# A minibinder against the ribonuclease E inhibitor RraB

The target is RraB, an inhibitor of ribonuclease E, from an unclassified Amnibacterium.

Target sequence: MAVPIEETLPEPERGAAPADWVAENLAELEEMNGDTAESVAGDATGAVRIEFAFAAQDQDIADELAEYLETEGDYEVDVRSPETEVDEWSVHGTTPEVTVTAAGLDDWVRTMLIAGWAHGRSRLDGWSALFD

The site combines a strand near the target's C-terminus with a neighboring helical surface, where hydrophobic side chains lie among acidic ones. The binder is a 79-residue miniprotein.

Starting sequence: RRIAVGIRRVPADLDDPELVARLRRSAREFGGPTDRPLSPYYYEVTLRAELPDGRWRSALMPVDSPEVNRRFLRAFLAQ

Structure prediction before any mutation:
Amino acid sequence: MAVPIEETLPEPERGAAPADWVAENLAELEEMNGDTAESVAGDATGAVRIEFAFAAQDQDIADELAEYLETEGDYEVDVRSPETEVDEWSVHGTTPEVTVTAAGLDDWVRTMLIAGWAHGRSRLDGWSALFD
Amino acid sequence: RRIAVGIRRVPADLDDPELVARLRRSAREFGGPTDRPLSPYYYEVTLRAELPDGRWRSALMPVDSPEVNRRFLRAFLAQ
């Protein structure tokens, strides 16, 4: 049926993110994610789809990241061109139906941050979901 | 009830006085630290909760620490 969010995308093999970069970018976000997930999904047992977005430096990078997410995670992904000359290319996506725990969301966010680094150092902008 | 949640990490333009004022205001409102240096990132947290009558209650808050986020979540969900 629905699978745990942390099992939807394997950690990229190539290009491990530098430990300092991961620690700096993840420490505060991980705590916020865990508190949030525990608060809204702690007792929830239903499946959800998580929406997310990355900012990518150019179209080739956005396309590469999108293909990775579609192929390895079976995510639905849409690459969007910048709306203005100061905006960035973006990769928007939606996971399959998943179950979410606080720990699982933290693992998933870590995997997503590493995926962005591995694909042109794309920045994870955030995530959203509707919990029942 | 249904609850929609979003978290977005945003680079902070700390030369923008309106952003700085918003961040300090959220920290004061939710009991966070108000005297620490602002970081180069902040978080936009969005929450929406479905009410029994089918309407939605929404909040969007710029948050610069897990402590502020935790108290914002608690206040929102207690309603």

At the start, binder strand 1 pairs with the target strand: Ile3, Val5, Ile7 and Arg9 make backbone hydrogen bonds to target Phe131, Ala129, Trp127 and Asp125, respectively. The binder's helix 2, together with Tyr43 on its strand 2, covers the target's helical surface from Glu28 to Ser39.

All structures here are computed models, and every binding outcome is predicted from them rather than measured. Each variant is compared with the parent sequence, the best design at that point, and all swaps are in the binder.

## A4G + V68T

With A4G + V68T, computed binding goes up. Ala4 on strand 1 rests against target Leu130, whereas glycine only grazes Ala129 and Leu130. Position 68 on helix 2 has no lasting target contact as either residue. Elsewhere, binder Arg2 reaches target Leu130 and binder Arg36 forms a salt bridge with target Glu28, while binder Asn69 loses its hydrogen bond to target Thr36. Removing the methyl group may let the strand settle differently, but either swap could be responsible. Both are carried forward.

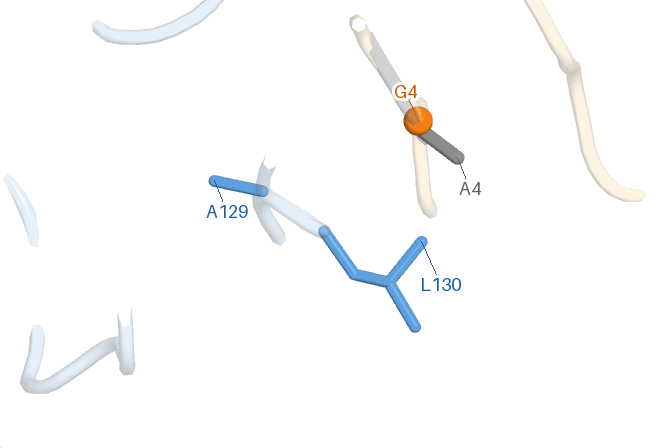
A4G beside target Ala129 and Leu130, with the old side chain in gray, the new in orange and target residues in blue. Only one of the repeated predictions is pictured each time, with dashes for its possible hydrogen bonds; the text counts only contacts that most of the models share.

## R1H + P66K

Predicted affinity decreases sharply with R1H + P66K. In the parent, binder Arg1 just brushes the target's C-terminus, while Pro66 on helix 2 sits against target Glu28, Glu31 and Met32. The variant cannot be placed reliably. Lysine looks suited to this acidic patch, but it may fit less well than the compact, rigid proline.

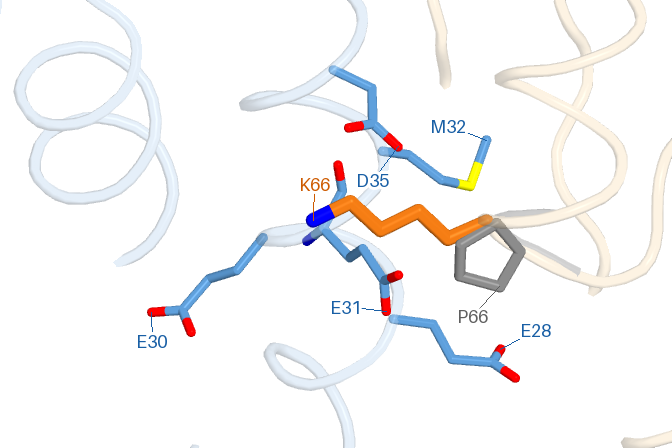
P66K overlaid on the parent's pose, near target Glu28, Glu31, Met32 and Asp35.

## R36V + L77Y

The R36V + L77Y variant ranks lower. Valine in the binder loop cannot keep the salt bridge that Arg36 makes with target Glu28. On helix 2, Leu77 touches target Ser39, but the larger tyrosine finds no stable partner. Each swap removes a contact, so both may contribute.

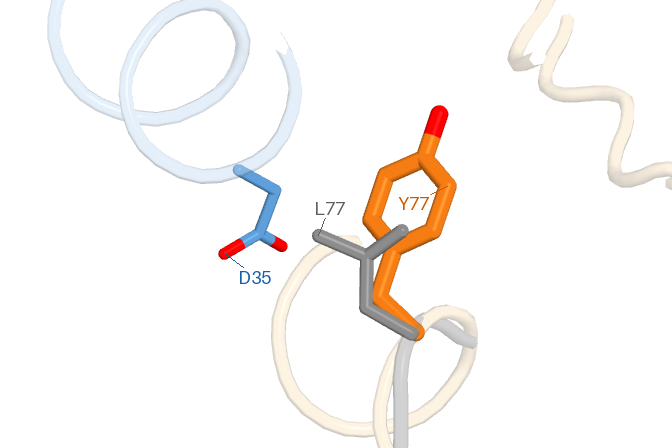
L77Y near target Asp35, with the parent binder overlaid on the variant's pose.

## G6I + L73Y

Predicted binding is essentially unchanged by G6I + L73Y. Ile6 gives strand 1 packing against target Ser128, which glycine hardly reaches. On helix 2, Tyr73 meets target Ser39 instead of Asp35 and Thr36. The pose shifts: binder Arg9 loses its hydrogen bond to target Asn25 and moves against target Asp125 and the like-charged Arg123. Binder Ile3 also leaves target Val40, and the salt bridge from binder Arg36 breaks. Gains and losses appear to cancel, and the parent sequence stays.

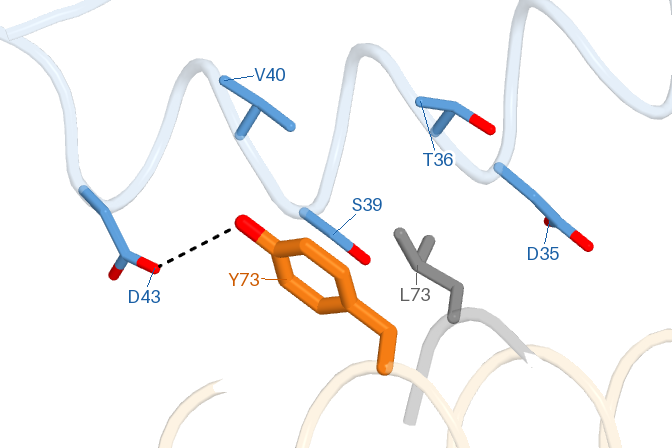
L73Y among target Asp35, Thr36, Ser39 and Val40.

## I7E + R9N

The pair I7E + R9N is predicted to destabilize the complex severely. On the parent's strand 1, Ile7 lies against target Met32 and Trp127, and Arg9 hydrogen-bonds to target Asn25. No dependable pose emerges for the variant. Glutamate would put a charge into a hydrophobic spot, and asparagine may be too short to stand in for arginine.

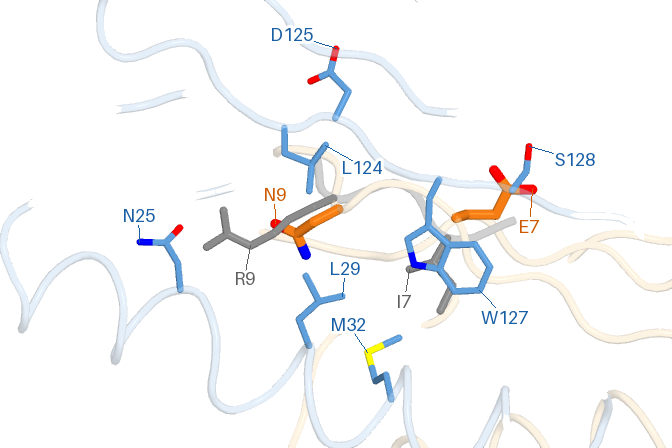
I7E + R9N overlaid on the parent's pose, with target Asn25, Met32, Asp125 and Trp127.

## I7E + S39R

Computed binding goes far down with I7E + S39R, and the binder's placement is again uncertain. Binder Ser39 is a loop residue with no consistent target contact in the parent. Because this variant and the previous one share I7E, the likeliest cause is the cost of burying a carboxylate against target Met32 and Trp127, although that swap is never tested alone.

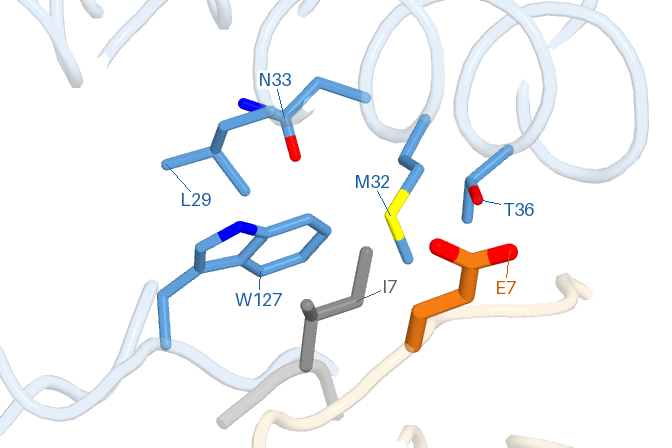
I7E overlaid on the parent's pose, facing target Leu29, Met32, Thr36 and Trp127.

## I3M + R70W

I3M + R70W ranks far lower and yields no trustworthy pose. In the parent, Ile3 on strand 1 contacts target Val40, and Arg70 on helix 2 forms salt bridges with target Glu31 and Asp35. Tryptophan cannot supply that charge pairing, while methionine gives up the beta-branching that favors a strand. Either could matter.

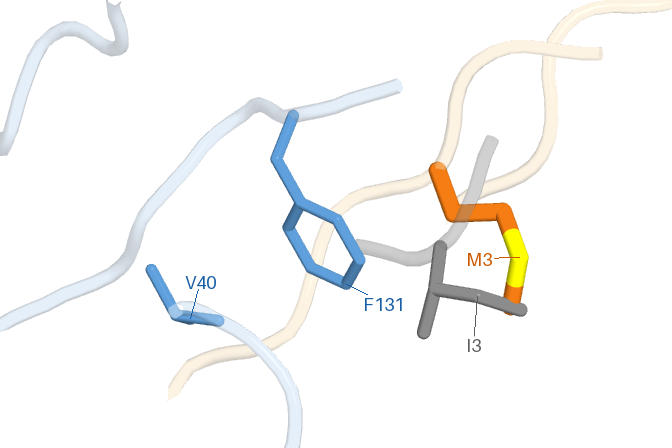
I3M next to target Val40 and Phe131.

## I3V + P11R

Predicted binding is greatly reduced by I3V + P11R. Binder Val3 keeps both the contact with target Val40 and the backbone bond to Phe131. At the other end of strand 1, Pro11 skims target Arg123, whereas Arg11 holds no contact, perhaps because the two positive charges repel. Binder Arg2 also loses its packing on target Leu130, binder Arg9 its hydrogen bond to target Asn25, and binder Arg36 its salt bridge. These scattered losses may add up.

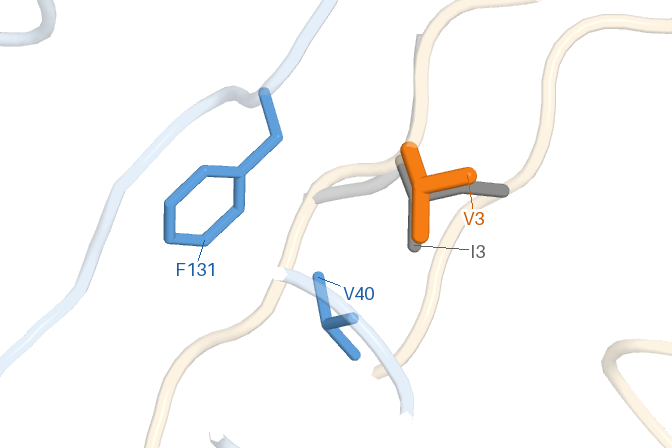
I3V next to target Val40 and Phe131.

## R8Q + P66N

Predicted affinity increases with R8Q + P66N. Position 8 on strand 1 stays in only marginal contact with target Asp125 and Gly126. On helix 2, Asn66 gives up proline's packing against target Glu28 and Glu31, keeps Met32 and adds a hydrogen bond to Asp35. Binder Ile7 now reaches target Thr36, binder Val63 meets target Met32, and binder Asn69 regains its hydrogen bond to target Thr36. Binder Arg70 loses its salt bridge to target Glu31.

A small polar residue at 66 may let the binder seat more closely than proline or a long lysine does, though R8Q could share the credit. Both swaps enter the parent sequence.

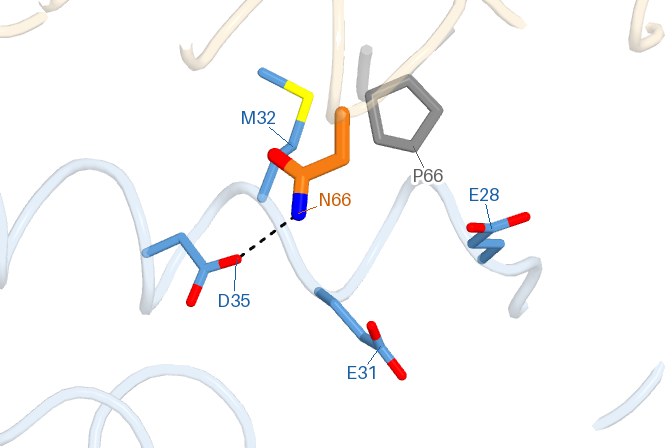
P66N with target Glu28, Glu31, Met32 and Asp35.

## R2K + S65P

R2K + S65P sends computed binding steeply down, leaving no reliable pose. Arg2 on the parent's strand 1 lies across target Leu130 and Asp132, and binder Ser65 lightly touches target Leu29. Lysine keeps the charge but lacks the flat guanidinium group, and proline may distort the loop leading into helix 2.

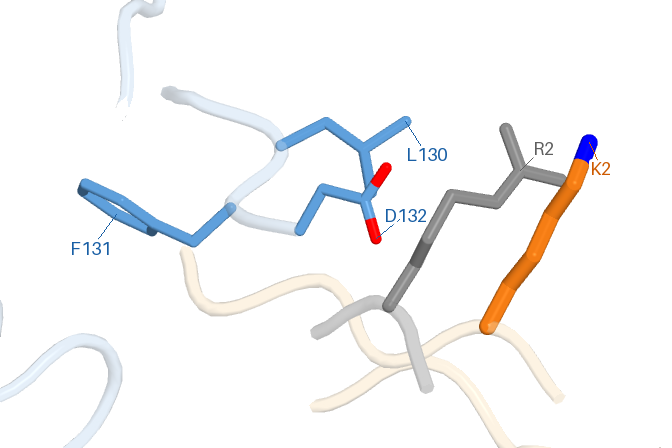
R2K overlaid on the parent's pose, by target Leu130, Phe131 and Asp132.

## I3V + Y43F

The I3V + Y43F variant ranks much lower. Binder Val3 keeps its backbone bond but leans on target Phe131 instead of Val40. On strand 2, Phe43 lacks the tyrosine hydroxyl and trades target Met32 for Glu28 while retaining Leu29. Binder Asn66 and Asn69 leave target Met32 too, and Asn66 loses its hydrogen bond. New contacts from binder Ile7 and Arg9 come with an approach of Arg9 to the positive target Arg123. Uncovering Met32 is a plausible cause, but I3V now appears in two large drops, so Y43F cannot be singled out.

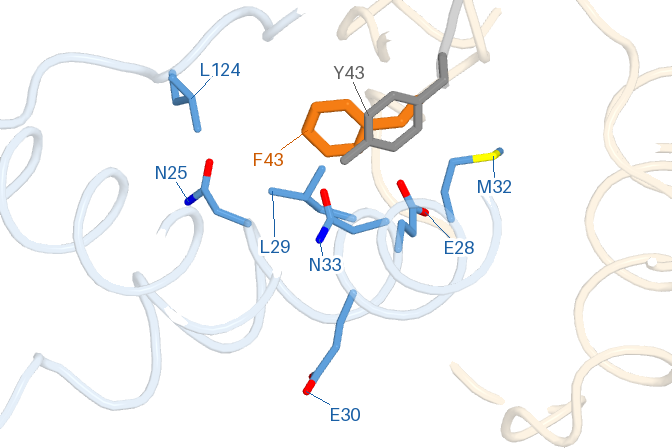
Y43F among target Glu28, Leu29 and Met32.

## R9N + W56Y

Predicted affinity decreases markedly for R9N + W56Y, whose pose is unresolved. In the parent, binder Arg9 pairs through its backbone with target Asp125, and Trp56 on strand 3 covers target Leu130. Asparagine could make the same backbone bond but is a poorer strand former, and tyrosine offers the leucine less surface.

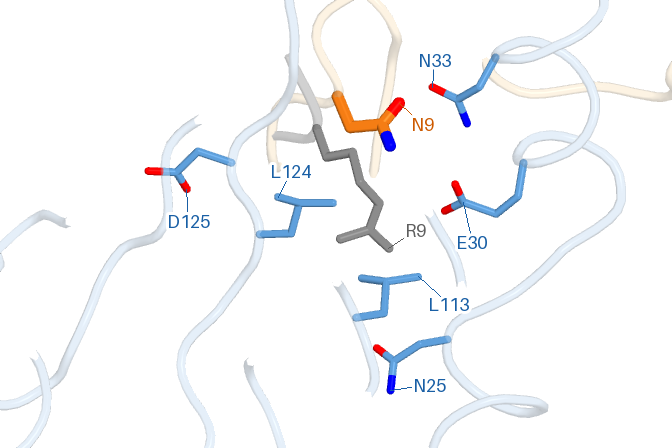
R9N overlaid on the parent's pose, near target Asn25, Leu113, Leu124 and Asp125.

## R9Y + N66T

R9Y + N66T is predicted to destabilize the complex strongly. Binder Tyr9 keeps the backbone pairing, nestles against target Leu29, Leu124, Asp125 and Gly126, and hydrogen-bonds to Asn33 and Trp127. Binder Thr66 still bonds to target Asp35 but leaves Met32, and binder Val5 loses target Thr36. Those losses may matter, as may removing a positive charge near an acidic target, but the contacts do not readily explain so large a drop.

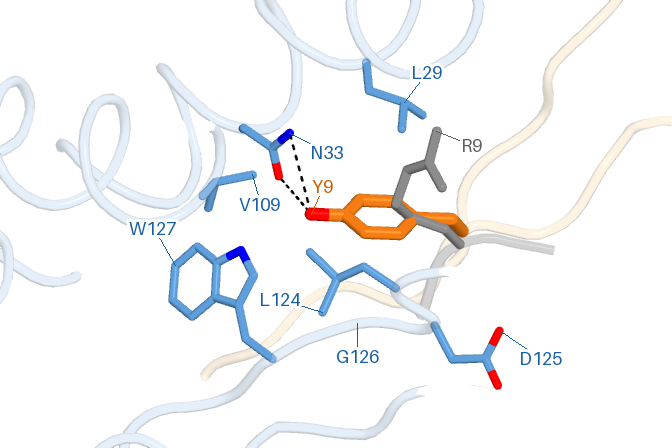
R9Y surrounded by target Leu29, Asn33, Leu124, Asp125 and Trp127.

## P11L + S65R

With P11L + S65R, predicted binding is heavily reduced and the binder has no well-defined position. Binder Pro11 and Ser65 only graze target Arg123 and Leu29, respectively, in the parent, so lost contacts explain little. The end of strand 1 and the loop before helix 2 may depend on these residues for their shape.

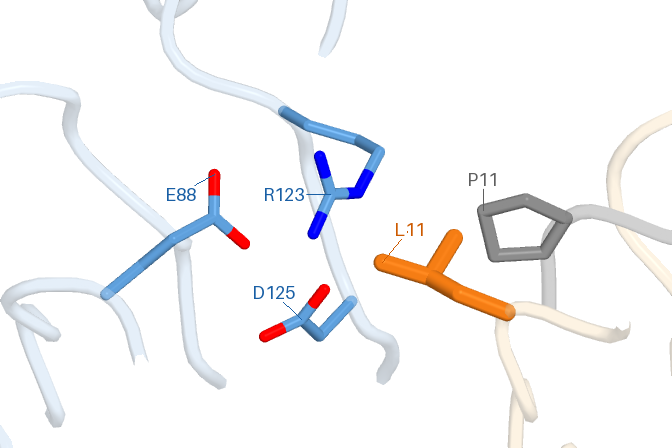
P11L overlaid on the parent's pose, near target Glu88, Arg123 and Asp125.

## V5F + I7F

Computed binding goes down a long way with V5F + I7F. Both strand 1 residues keep their backbone bonds. Phe5 retains target Thr36, Val40 and Trp127 but loses Phe131. Phe7 stays on target Trp127 but exchanges Met32 and Thr36 for Leu29 and Gly126. Although helix 2 gains some contact, binder Val63 leaves target Met32 and binder Arg9 nears the like-charged target Arg123. The rings are probably too bulky for the space between the target's strand and helix.

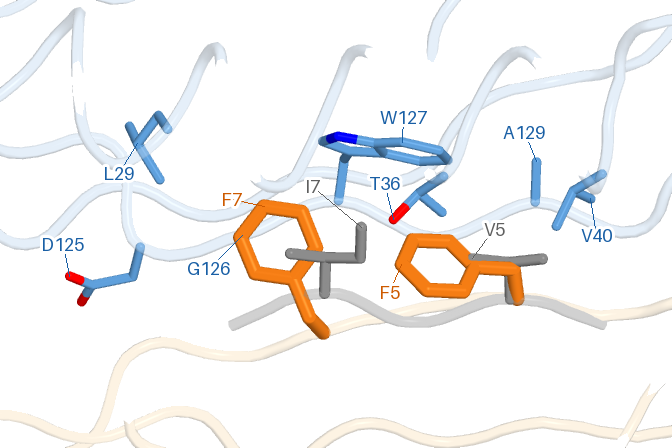
V5F + I7F against target Leu29, Thr36, Val40 and Trp127.

## Y43K + N69Q

Y43K + N69Q ranks far lower, with no credible pose. In the parent, binder Tyr43 covers target Leu29 and Met32, while binder Asn69 touches target Met32 and hydrogen-bonds to Thr36. Lysine would replace an aromatic cover with a charge, and glutamine's extra methylene could misplace the amide.

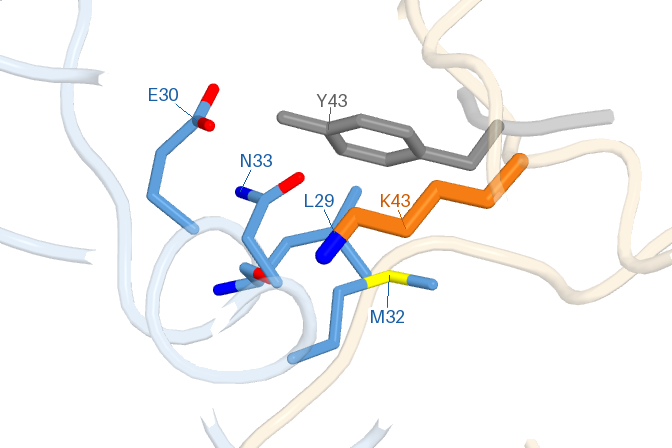
Y43K overlaid on the parent's pose, beside target Leu29, Met32 and Asn33.

## I7L + Q8E

A large decrease in predicted affinity follows I7L + Q8E, and the complex cannot be modeled with confidence. Binder Ile7 fits against target Met32, Thr36 and Trp127 in the parent, and leucine's different branching may spoil that fit. Glutamate at binder position 8 would also bring a negative charge near target Asp125, which Gln8 lightly touches.

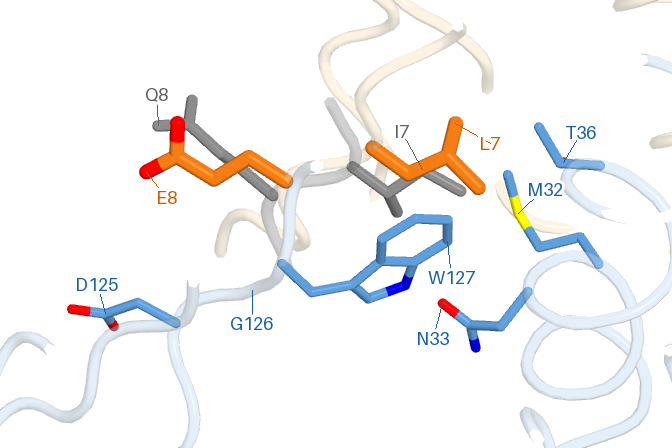
I7L + Q8E overlaid on the parent's pose, with target Met32, Thr36, Asp125 and Trp127.

## F30L + L60Q

Predicted binding is improved by F30L + L60Q. Neither position 30 on binder helix 1 nor position 60 on strand 3 makes sustained contact with the target, before or after. Binder Asn66 loses its hydrogen bond to target Asp35, so the contacts do not explain the gain. An effect through the binder's own fold is possible. Both swaps join the parent sequence.

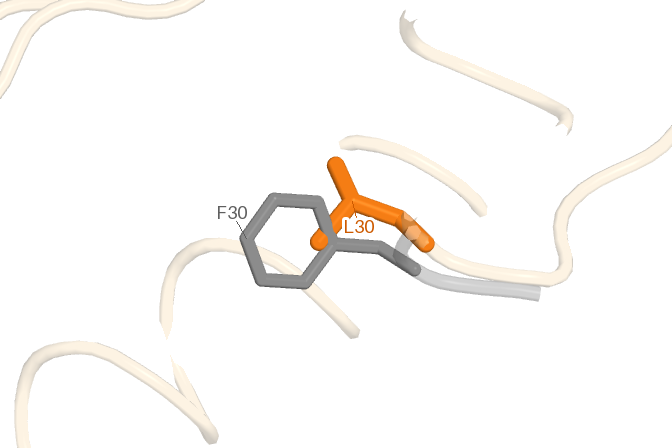
F30L, with no target residue near enough to be drawn.

## V5H + Q8I

V5H + Q8I is predicted to destabilize the complex greatly, and it gives no convincing pose. In the parent, binder Val5 sits among target Thr36, Val40, Trp127 and Phe131, a mostly nonpolar pocket that probably suits the larger, polar histidine poorly. Binder Gln8 has little target contact to lose, but an effect of Q8I cannot be excluded.

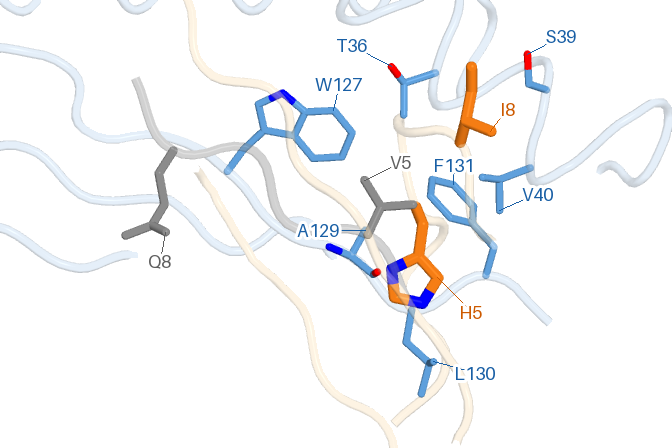
V5H + Q8I overlaid on the parent's pose, with target Thr36, Val40, Trp127 and Phe131.

## Final design: A4G + R8Q + F30L + L60Q + P66N + V68T

The best design is the F30L + L60Q variant, which also carries A4G + V68T and R8Q + P66N. It ranks far higher than the start, and its interface is predicted with confidence.

Final sequence: RRIGVGIQRVPADLDDPELVARLRRSARELGGPTDRPLSPYYYEVTLRAELPDGRWRSAQMPVDSNETNRRFLRAFLAQ

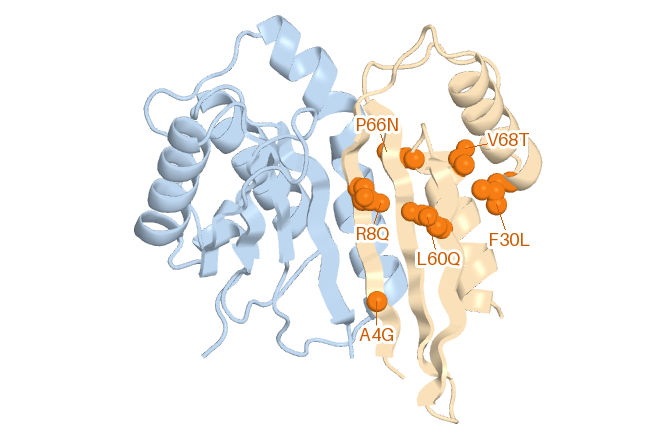
The final complex, with the target in pale blue, the binder in pale orange and the side chains that differ from the start as orange spheres.

## What this target wants from a binder

The predictions favor a binder strand paired with target Asp125 to Phe131 and carrying beta-branched hydrophobic side chains: Ile3 against target Val40, and Val5 and Ile7 against target Thr36 and Trp127. Arginine is favored at position 9, where in the final model it hydrogen-bonds to target Asn25 and lies against Leu29 and Leu113. Binder Arg2 and Trp56 cover target Leu130.

On the helical side, the predictions favor enclosing target Met32 with binder Ile7, the aromatic Tyr43 and the short amides Asn66 and Asn69. Binder Leu73 and Leu77 extend the packing to target Thr36 and Ser39, while binder Arg36 and Ser39 give target Glu28 a salt bridge and a hydrogen bond.

The predictions disfavor variants with charged, polar or aromatic residues at binder positions 5 and 7, lysine at 43 or 66, or replacements of Ile3, Pro11 or Ser65. Because the swaps all come in pairs, these preferences are inferences. Extra contacts alone do not ensure better predicted binding, and swaps away from the interface can improve it.